# Substitutions in a minibinder against dTTP/UTP pyrophosphatase

The target was the dTTP/UTP pyrophosphatase from Leptospiraceae.

Target sequence: MLLLRSKSPRRKEIFDTLNLVYEIDPFEVDESSFAGERPLDYLKRITLAKLGPAPLNSSDLYVSADTIVVFENSILQKPTDIQDAIEMLRMLNGKSHFVYSGLGLSSHEKTIFDYDTSEVEFKKLEKEKIQKYVKEALPLDKAGAYGIQDFGSPVKNFKGSYTNIVGFPIRKFYSEHDLWSPFLRGNITISEWNTFQ

Starting binder sequence: GEEIRVREEVPEEERRRVRREREEALEELRRALEEGRMSLEELYFEVFDVLFEYYFRMGIEPSRSLFKRRLNEAFRRVVEEARRARRAR

Predicted complex (target, then binder):
């Protein structure tokens, strides 16, 4: 069984849209960063921590993910309140930053980490529009104080995978298809297309 | 049920550009598949990303059921076009 170790509605929606057969089984961890911790070291540490101990059942595979916003080599955390969210968005306003999503996979035999990167460019918005977005979207549960899917999102453009920005590195997930496909139960929608190859 | 929600208005000139870029992206995926640089599993996930980007840039949000339908349609079309191109070689 694929076991998604996340409570994220966005990651659940991605898995559902792909017709994957899975269960939700989150593992809570302390997501605090260390002083001076490099963004990729943080991403790897948290992504792997979210896997927890390896599954006891040889038929189970844990899937974890973590998503961070990186601006000028610093991680932007979730805002502490509305004013902090406004200040983050003003700092990012009209500029580019990176979104990194980590992928963790663990079976009883093997643990894998990989990650993907997207570059995100923000619109140049007036202060009043930034305040309106924060009040309406309430992006306090999102790193960098924004979501690309939000109504009125500050995102102008991006390079790289859209789903990586949403919170799951789908391209890295498929690159490990041979690792996780033996843990699928009975849903073969994608396999029907394999006859082309 | 509500199949599409408008998030923001997008000028017609930009909508035309976005449609064109979607078609260019799907054509590159078709070539990758035809040339053996991509599996069908990889293609499905790549088409998934192309459509998400398309809807974002169009300023619209489809329902999950509409998105799945469009995803399967686009995937099937790319596969059929690649098969046609292989037979023509």
């Amino acid at each position: 069984m694929l076991l998604l170790r996340s409570k994220s509605p966005r990651r659940k929606e991605i898995f559902d849209t792909l017709n994957l057969v899975y269960e939700i089984d989150p593992f809570e961890v302390d997501e605090s960063s260390f002083a001076g911790e490099r963004p990729l070291d943080y991403l790897k540490r948290i992504t792997l921590a979210k896997l927890g101990p390896a599954p006891l059942n040889s038929s189970d595979l844990y899937v974890s993910a973590d998503t961070i916003v990186v601006f000028e080599n610093s991680i932007l955390q979730k805002p502490t309140d509305i004013q902090d969210a406004i200040e983050m968005l003003r700092m990012l306003n009209g500029k580019s930053h990176f979104v990194y999503s980590g992928l963790g996979l663990s079976s009883h035999e093997k643990t894998i980490f990989d990650y993907d990167t997207s570059e995100v460019e923000f619109k140049k918005l007036e202060k009043e529009k930034i305040q309106k977005y924060v009040k309406e979207a309430l992006p306090l549960d999102k790193a960098g104080a924004y979501g690309i899917q939000d109504f009125g999102s500050p995102v102008k453009n991006f390079k790289g995978s859209y789903t990586n920005i949403v919170g799951f590195p789908i391209r890295k997930f498929y690159s490990e298809h041979d690792l996780w496909s033996p843990f699928l139960r009975g849903n073969i929608t994608i396999s029907e297309w394999n006859t082309f190859q | 049920g509500e199949e599409i929600r408008v998030r923001e208005e997008v000028p017609e000139e930009e909508r035309r550009r976005v449609r064109r870029e979607r078609e260019e992206a799907l054509e590159e995926l078709r070539r990758a598949l035809e040339e053996g640089r991509m599996s069908l599993e990889e293609l499905y996930f790549e088409v998934f990303d192309v459509l998400f980007e398309y809807y974002f840039r169009m300023g619209i949000e489809p329902s999950r059921s509409l998105f799945k339908r469009r995803l399967n349609e686009a995937f099937r079309r790319v596969v059929e076009e690649a098969r046609r191109a292989r037979r023509a070689r």

All structures and outcomes here were predicted rather than measured, and real binding may differ.

## Round 1: L40->A + Y44->F

We began on the binder's second helix, where L40 rested against target W193 and Y44 only grazed target T17, L18 and N19. With both replaced, the design ranked level with its parent, the best design so far.

The binder settled into a different position, with A40 off the target and F44 against W193. The ring may have made up for the lost leucine contact, but neither substitution was kept.

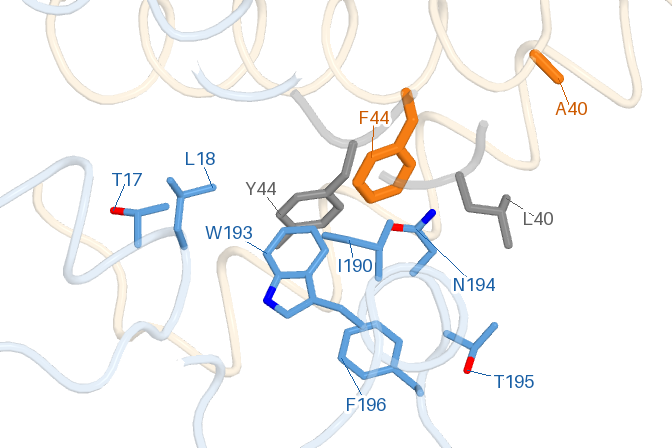
L40->A + Y44->F, with old side chains in gray, new ones in orange, and target residues including L18, W193 and F196 in blue. The close-ups each come from a single predicted structure, whose polar contacts are dashed; the description keeps to bonds found in a majority of the models.

## Round 2: Y44->M + K68->S

Binder Y44 changed again, now alongside K68 of the third helix, which lay against target T17 and hydrogen-bonded to N19. Computed binding held steady, and the parent stayed.

In the repositioned complex, M44 reached target W193 and N194, while the short serine lost the lysine's contacts. A gain and a loss may have cancelled.

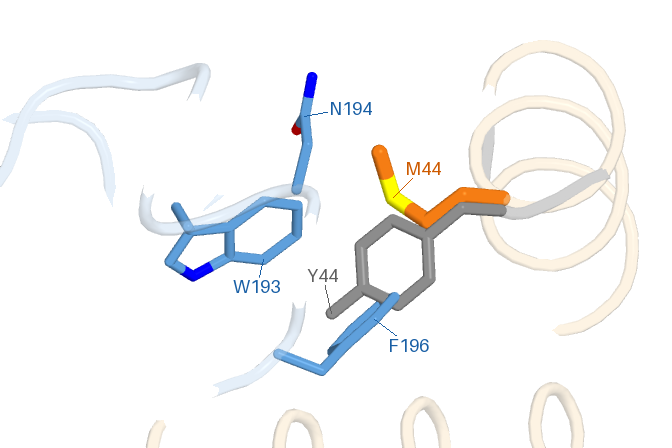
Y44->M near target W193, N194 and F196, with the old binder overlaid on the new pose.

## Round 3: L40->R + R86->W

Here binder L40, the neighbor of target W193, took on a charge, and R86, which had no lasting partner on the target, became an aromatic residue in the third helix. The ranking hardly moved, so both were dropped.

R40 merely brushed target F196 and Q197, and W86 stayed unengaged. As the binder moved, its F45 met target W193 and its F75 met F196, perhaps covering for the leucine.

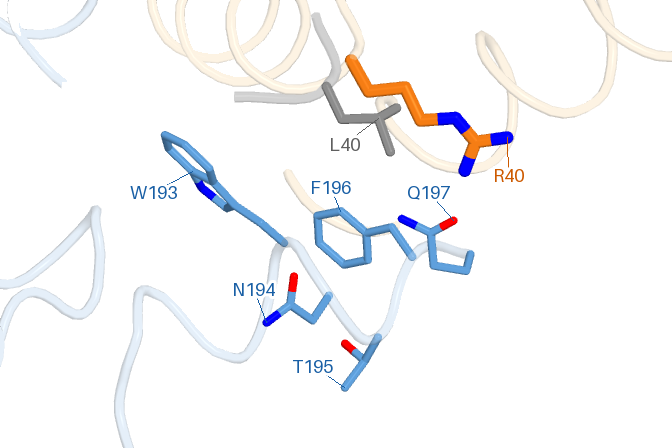
L40->R beside target W193, F196 and Q197.

## Round 4: R64->M

On the binder's third helix, R64 formed a salt bridge with target D16. Methionine left the modelled interaction about as strong as before and was not retained.

The binder shifted, and M64 lay against target E13 and T17. The salt bridge therefore seemed replaceable, as exposed charge pairs often are when water competes for both partners.

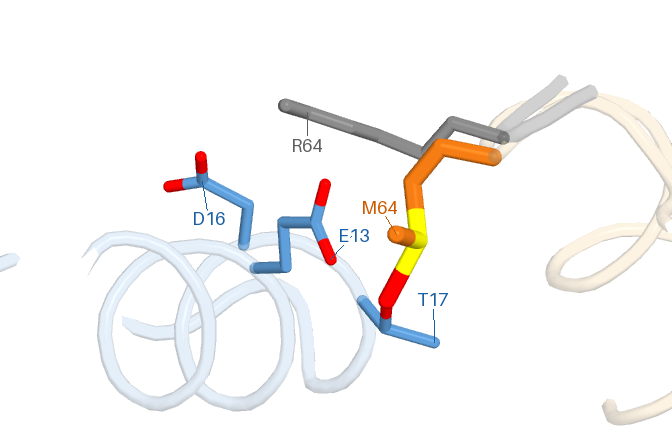
R64->M with target E13, D16 and T17.

## Round 5: D49->S + R86->M

Binder D49, in the second helix, hydrogen-bonded to target S161 and paired its charge with target R171. It was substituted together with the unengaged R86. The result ranked alongside the parent, which remained in place.

S49 scarcely reached target I170 and R171, M86 found no partner, and a change in orientation brought binder R76 onto target F196. Either the aspartate contributed little or the rearrangement masked its loss.

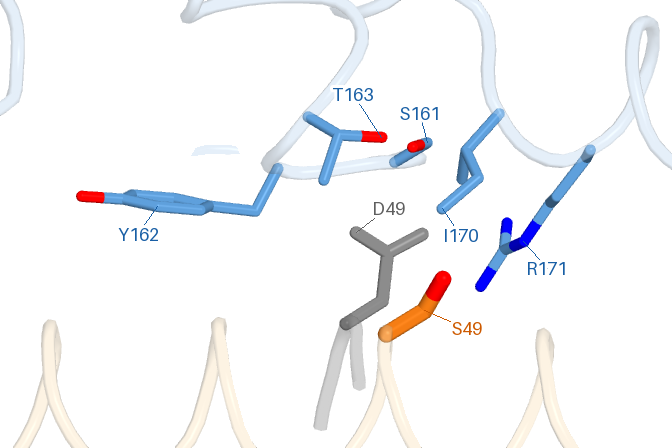
D49->S among target S161, T163, I170 and R171.

## Round 6: L40->K

This time the binder's leucine against target W193 was changed on its own. Computed binding went neither up nor down, and the leucine stayed.

The lysine only skimmed target Q197. With the binder reseated, its Y44 took up W193 and its E41 hydrogen-bonded to target Y174, suggesting again that neighbors could compensate.

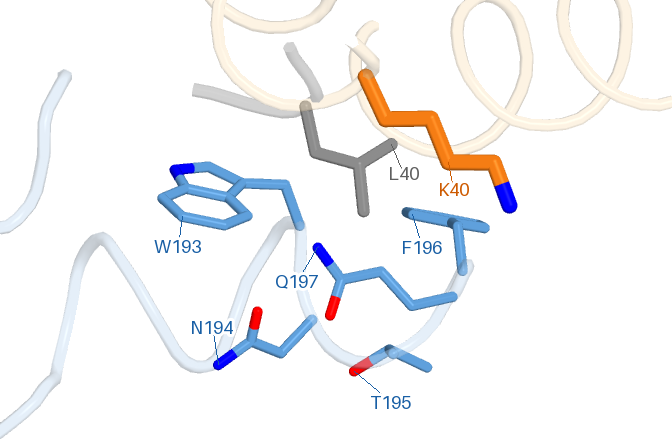
L40->K near target W193, F196 and Q197.

## Round 7: R83->W

Late in the third helix, binder R83 hydrogen-bonded to target T195 and leaned on F196. Tryptophan made no appreciable difference to the ranking and was set aside.

The binder moved, and W83 held neither contact. The arginine's hold on this end of the target was apparently dispensable.

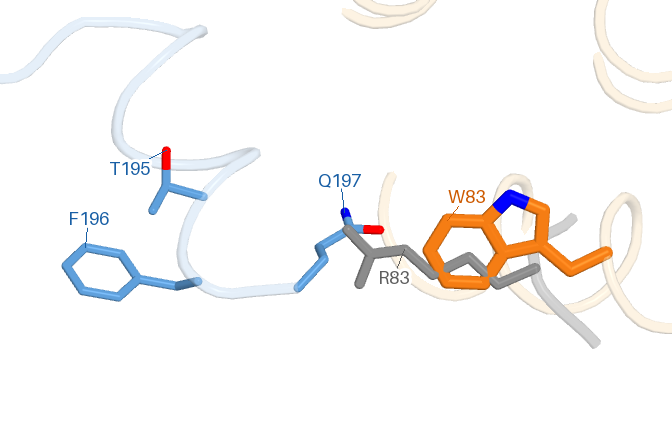
R83->W with target T195, F196 and Q197.

## Round 8: L40->M + F75->Y

Binder L40, next to target W193, changed along with third-helix F75, which had no consistent contact with the target. The modelled interaction was essentially unchanged, leaving the starting design as the parent.

Neither new side chain engaged the target reliably. Position 40 had now tolerated small, charged and flexible hydrophobic residues, so its contact probably carried little weight.

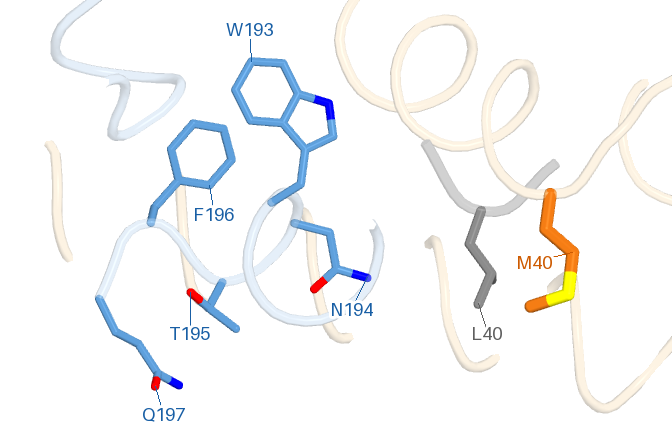
L40->M alongside target W193, N194 and F196.

## Round 9: E41->L + R64->P

Binder E41, on the second helix, made only glancing contact with target H177, while R64 held its salt bridge to target D16. With this pair substituted, computed binding went up, and the variant became the parent.

L41 nestled against target H177, W180 and W193, whereas P64 gave up the salt bridge and just grazed E13. Binder F45 also reached target F173, and D49 bonded to the backbone of target Y162. Leucine plausibly suited that aromatic patch better than a carboxylate, which is costly to strip of water, although neither substitution was tested alone.

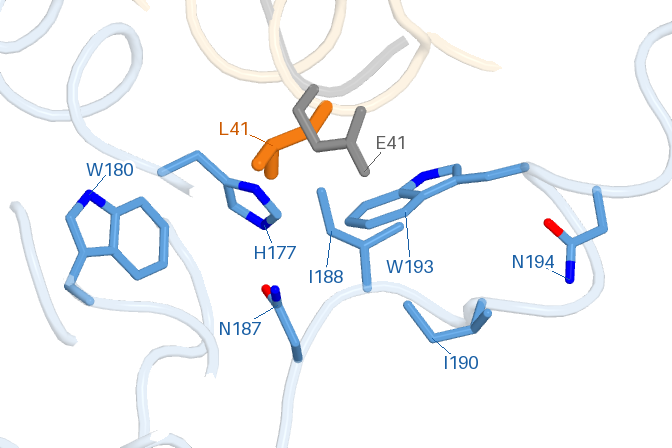
E41->L among target H177, W180, I190 and W193.

## Round 10: D49->E + F67->I

In the new parent, binder D49 hydrogen-bonded to target S161 and T163 and to the backbone of Y162 and T163, and formed a salt bridge with R171. On the third helix, F67 rested on target T17. The modelled interaction got much stronger, and both substitutions were carried forward.

E49 kept the bonds to S161, T163 and the Y162 backbone, and now also fitted against T163, I170 and R171, though without the salt bridge. I67 largely withdrew from T17, where binder L71 stepped in. Glutamate's extra methylene may have filled the site as neither aspartate nor serine could, but the share due to I67 was not isolated.

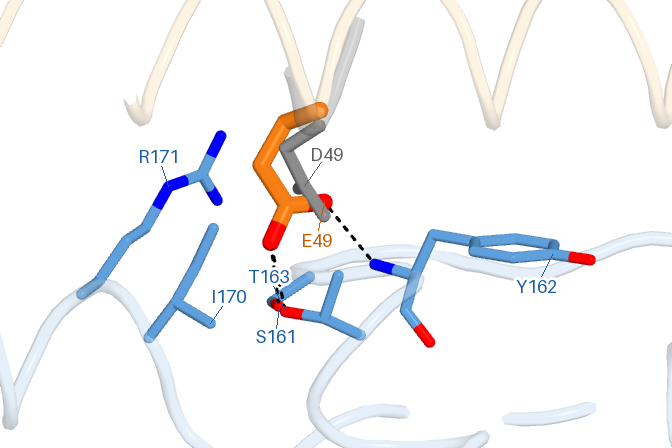
D49->E with target S161, Y162, T163, I170 and R171.

## Round 11: F52->G

Binder F52 projected from the second helix onto target Y162, and glycine removed its side chain altogether. The design ranked higher and took over as the parent.

G52 had almost no contact with Y162, and binder F56 lost touch with it too. Binder S39 replaced E46 as the hydrogen-bond partner of target Y174, E46 moved against target R171, and E49 gained a bond to the target's T163 backbone. Glycine usually destabilizes helices, so one reading is that the bulky ring had kept neighboring residues from seating well.

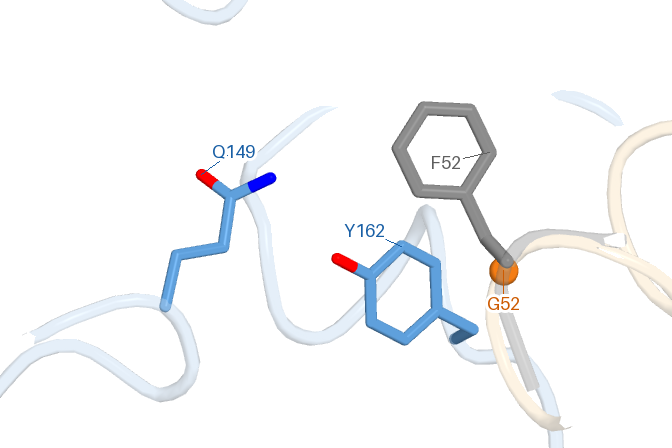
F52->G beside target Q149 and Y162.

## Round 12: S39->A + R83->K

Binder S39, in the loop before the second helix, held that bond to target Y174. R83 lay on target F196 and bonded to its backbone. Replacing both left computed binding about the same, so the parent stood.

A39, lacking a hydroxyl, lost the bond, and K83 disengaged. Binder L40 and V79 also left F196, while K68 picked up target D16 and T17. Neither hydrogen bond appeared essential.

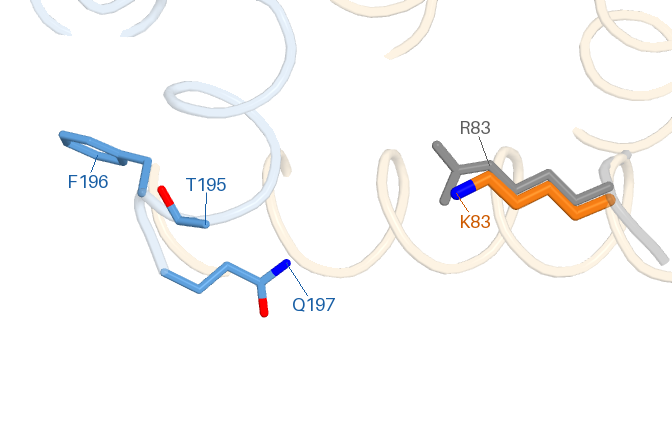
R83->K near target T195, F196 and Q197.

## Round 13: E53->L

On the second helix, binder E53 lay against F158 in a target strand. The leucine variant ranked no differently to speak of and was not adopted.

L53 touched the same ring, with no changes elsewhere. Glutamate's carbon stem may already have supplied what this contact needed.

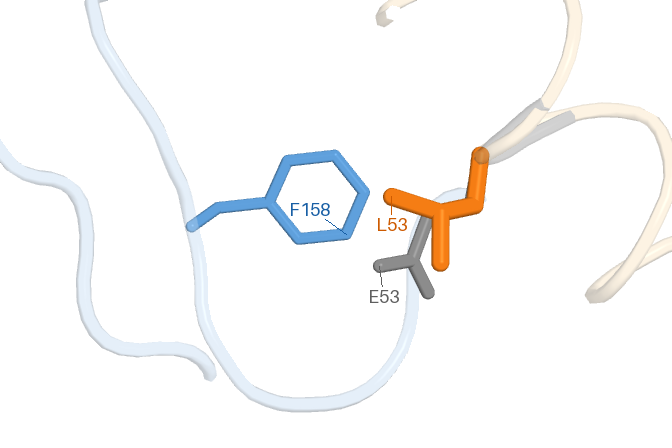
E53->L against target F158.

## Round 14: E42->D + Y44->L

Two second-helix residues were made smaller: E42, which touched target Y174, and Y44, which now lay against target L18 and W193 and bonded to N19. The strength of the modelled interaction barely changed, and the parent was retained.

D42 and L44 preserved the packing, although the N19 bond disappeared and binder F75 left W193. Binder E46 took the Y174 bond back from S39. A hydrophobic side chain seemed sufficient at position 44.

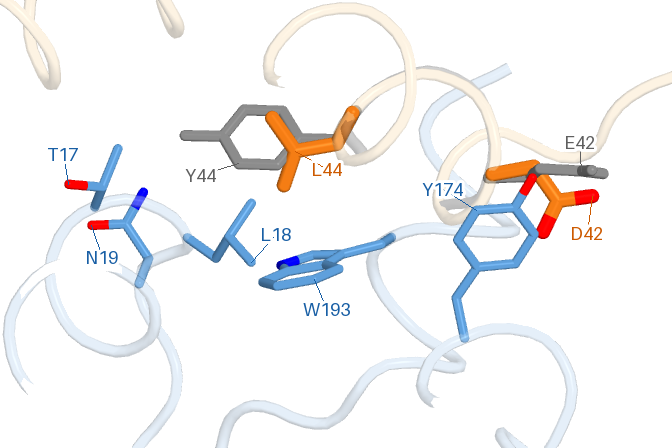
E42->D + Y44->L with target L18, N19, Y174 and W193.

## Round 15: L40->F + F45->N

Binder L40 contacted target W193 and F196, while F45, on the same helix, sat among target L18, I170, F173, Y174 and W180. Computed binding went down, and the pair was discarded.

F40 still reached W193 and added Q197, but N45 kept only I170 and Y174. Binder S39 and E42 both lost Y174, although E61 gained a bond to target Q149. A small polar amide in a hydrophobic pocket was the likelier cause, given the earlier tolerance at position 40, but the two substitutions were not separated.

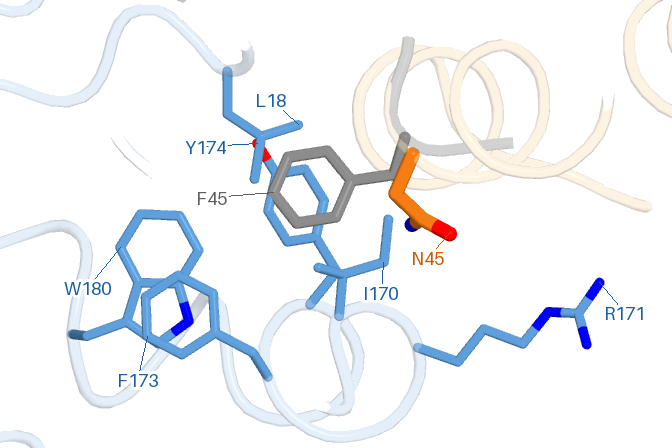
F45->N among target L18, I170, F173, Y174 and W180.

## Round 16: E53->W + R57->T

Toward the end of the second helix, binder E53 touched target F158 and R57 hydrogen-bonded to target N157. This variant ranked roughly even with the parent and did not replace it.

W53 stayed on F158, while T57 lost contact. Binder E61 met target Q149, and E46 no longer rested on target R171. As with leucine, more hydrophobic surface at position 53 brought no evident benefit.

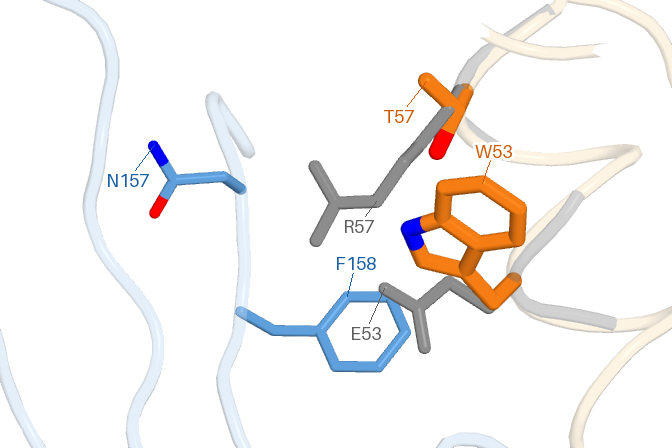
E53->W + R57->T beside target N157 and F158.

## The best design and what the target wants

The best design carried E41->L + D49->E + F52->G + R64->P + F67->I. It ranked far higher than the start, and its interface was predicted with confidence.

Final binder sequence: GEEIRVREEVPEEERRRVRREREEALEELRRALEEGRMSLLELYFEVFEVLGEYYFRMGIEPSPSLIKRRLNEAFRRVVEEARRARRAR

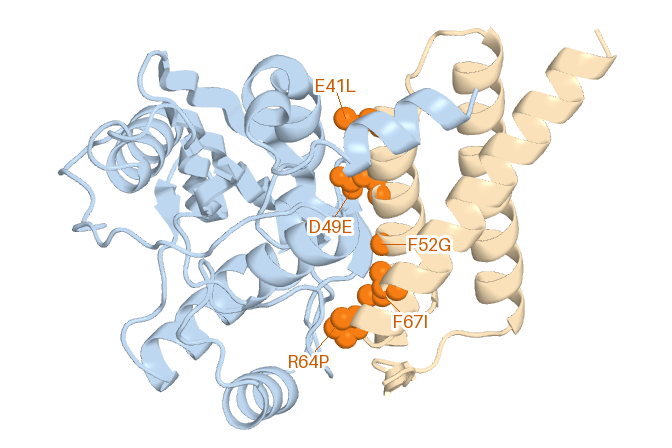
The whole final complex, with the target in pale blue, the binder in pale orange, and side chains that differ from the start as orange spheres.

The predictions favored an interface carried by the binder's second helix. They favored hydrophobic side chains facing the target's nonpolar surface: leucine at 41 against Y174, H177, I190 and W193, and phenylalanine at 45 in the pocket around F173 and W180. Binder F48, near target I14 and I170, and F56, near target I148 and F158, extended that surface, although neither was varied.

At binder position 49, the predictions favored glutamate, long enough to lie along target I170 and R171 while bonding to S161, T163 and the nearby backbone. The preferences at 41, 45 and 49 were inferred from paired substitutions, and only glycine at 52 improved the ranking on its own.

The choices to avoid, by these predictions, were a bulky ring at binder position 52 and probably a small polar residue at 45 or a negative charge at 41. Positions 40, 44, 53 and 83 accepted varied chemistry with little effect on computed binding, and the salt bridge to target D16 appeared optional.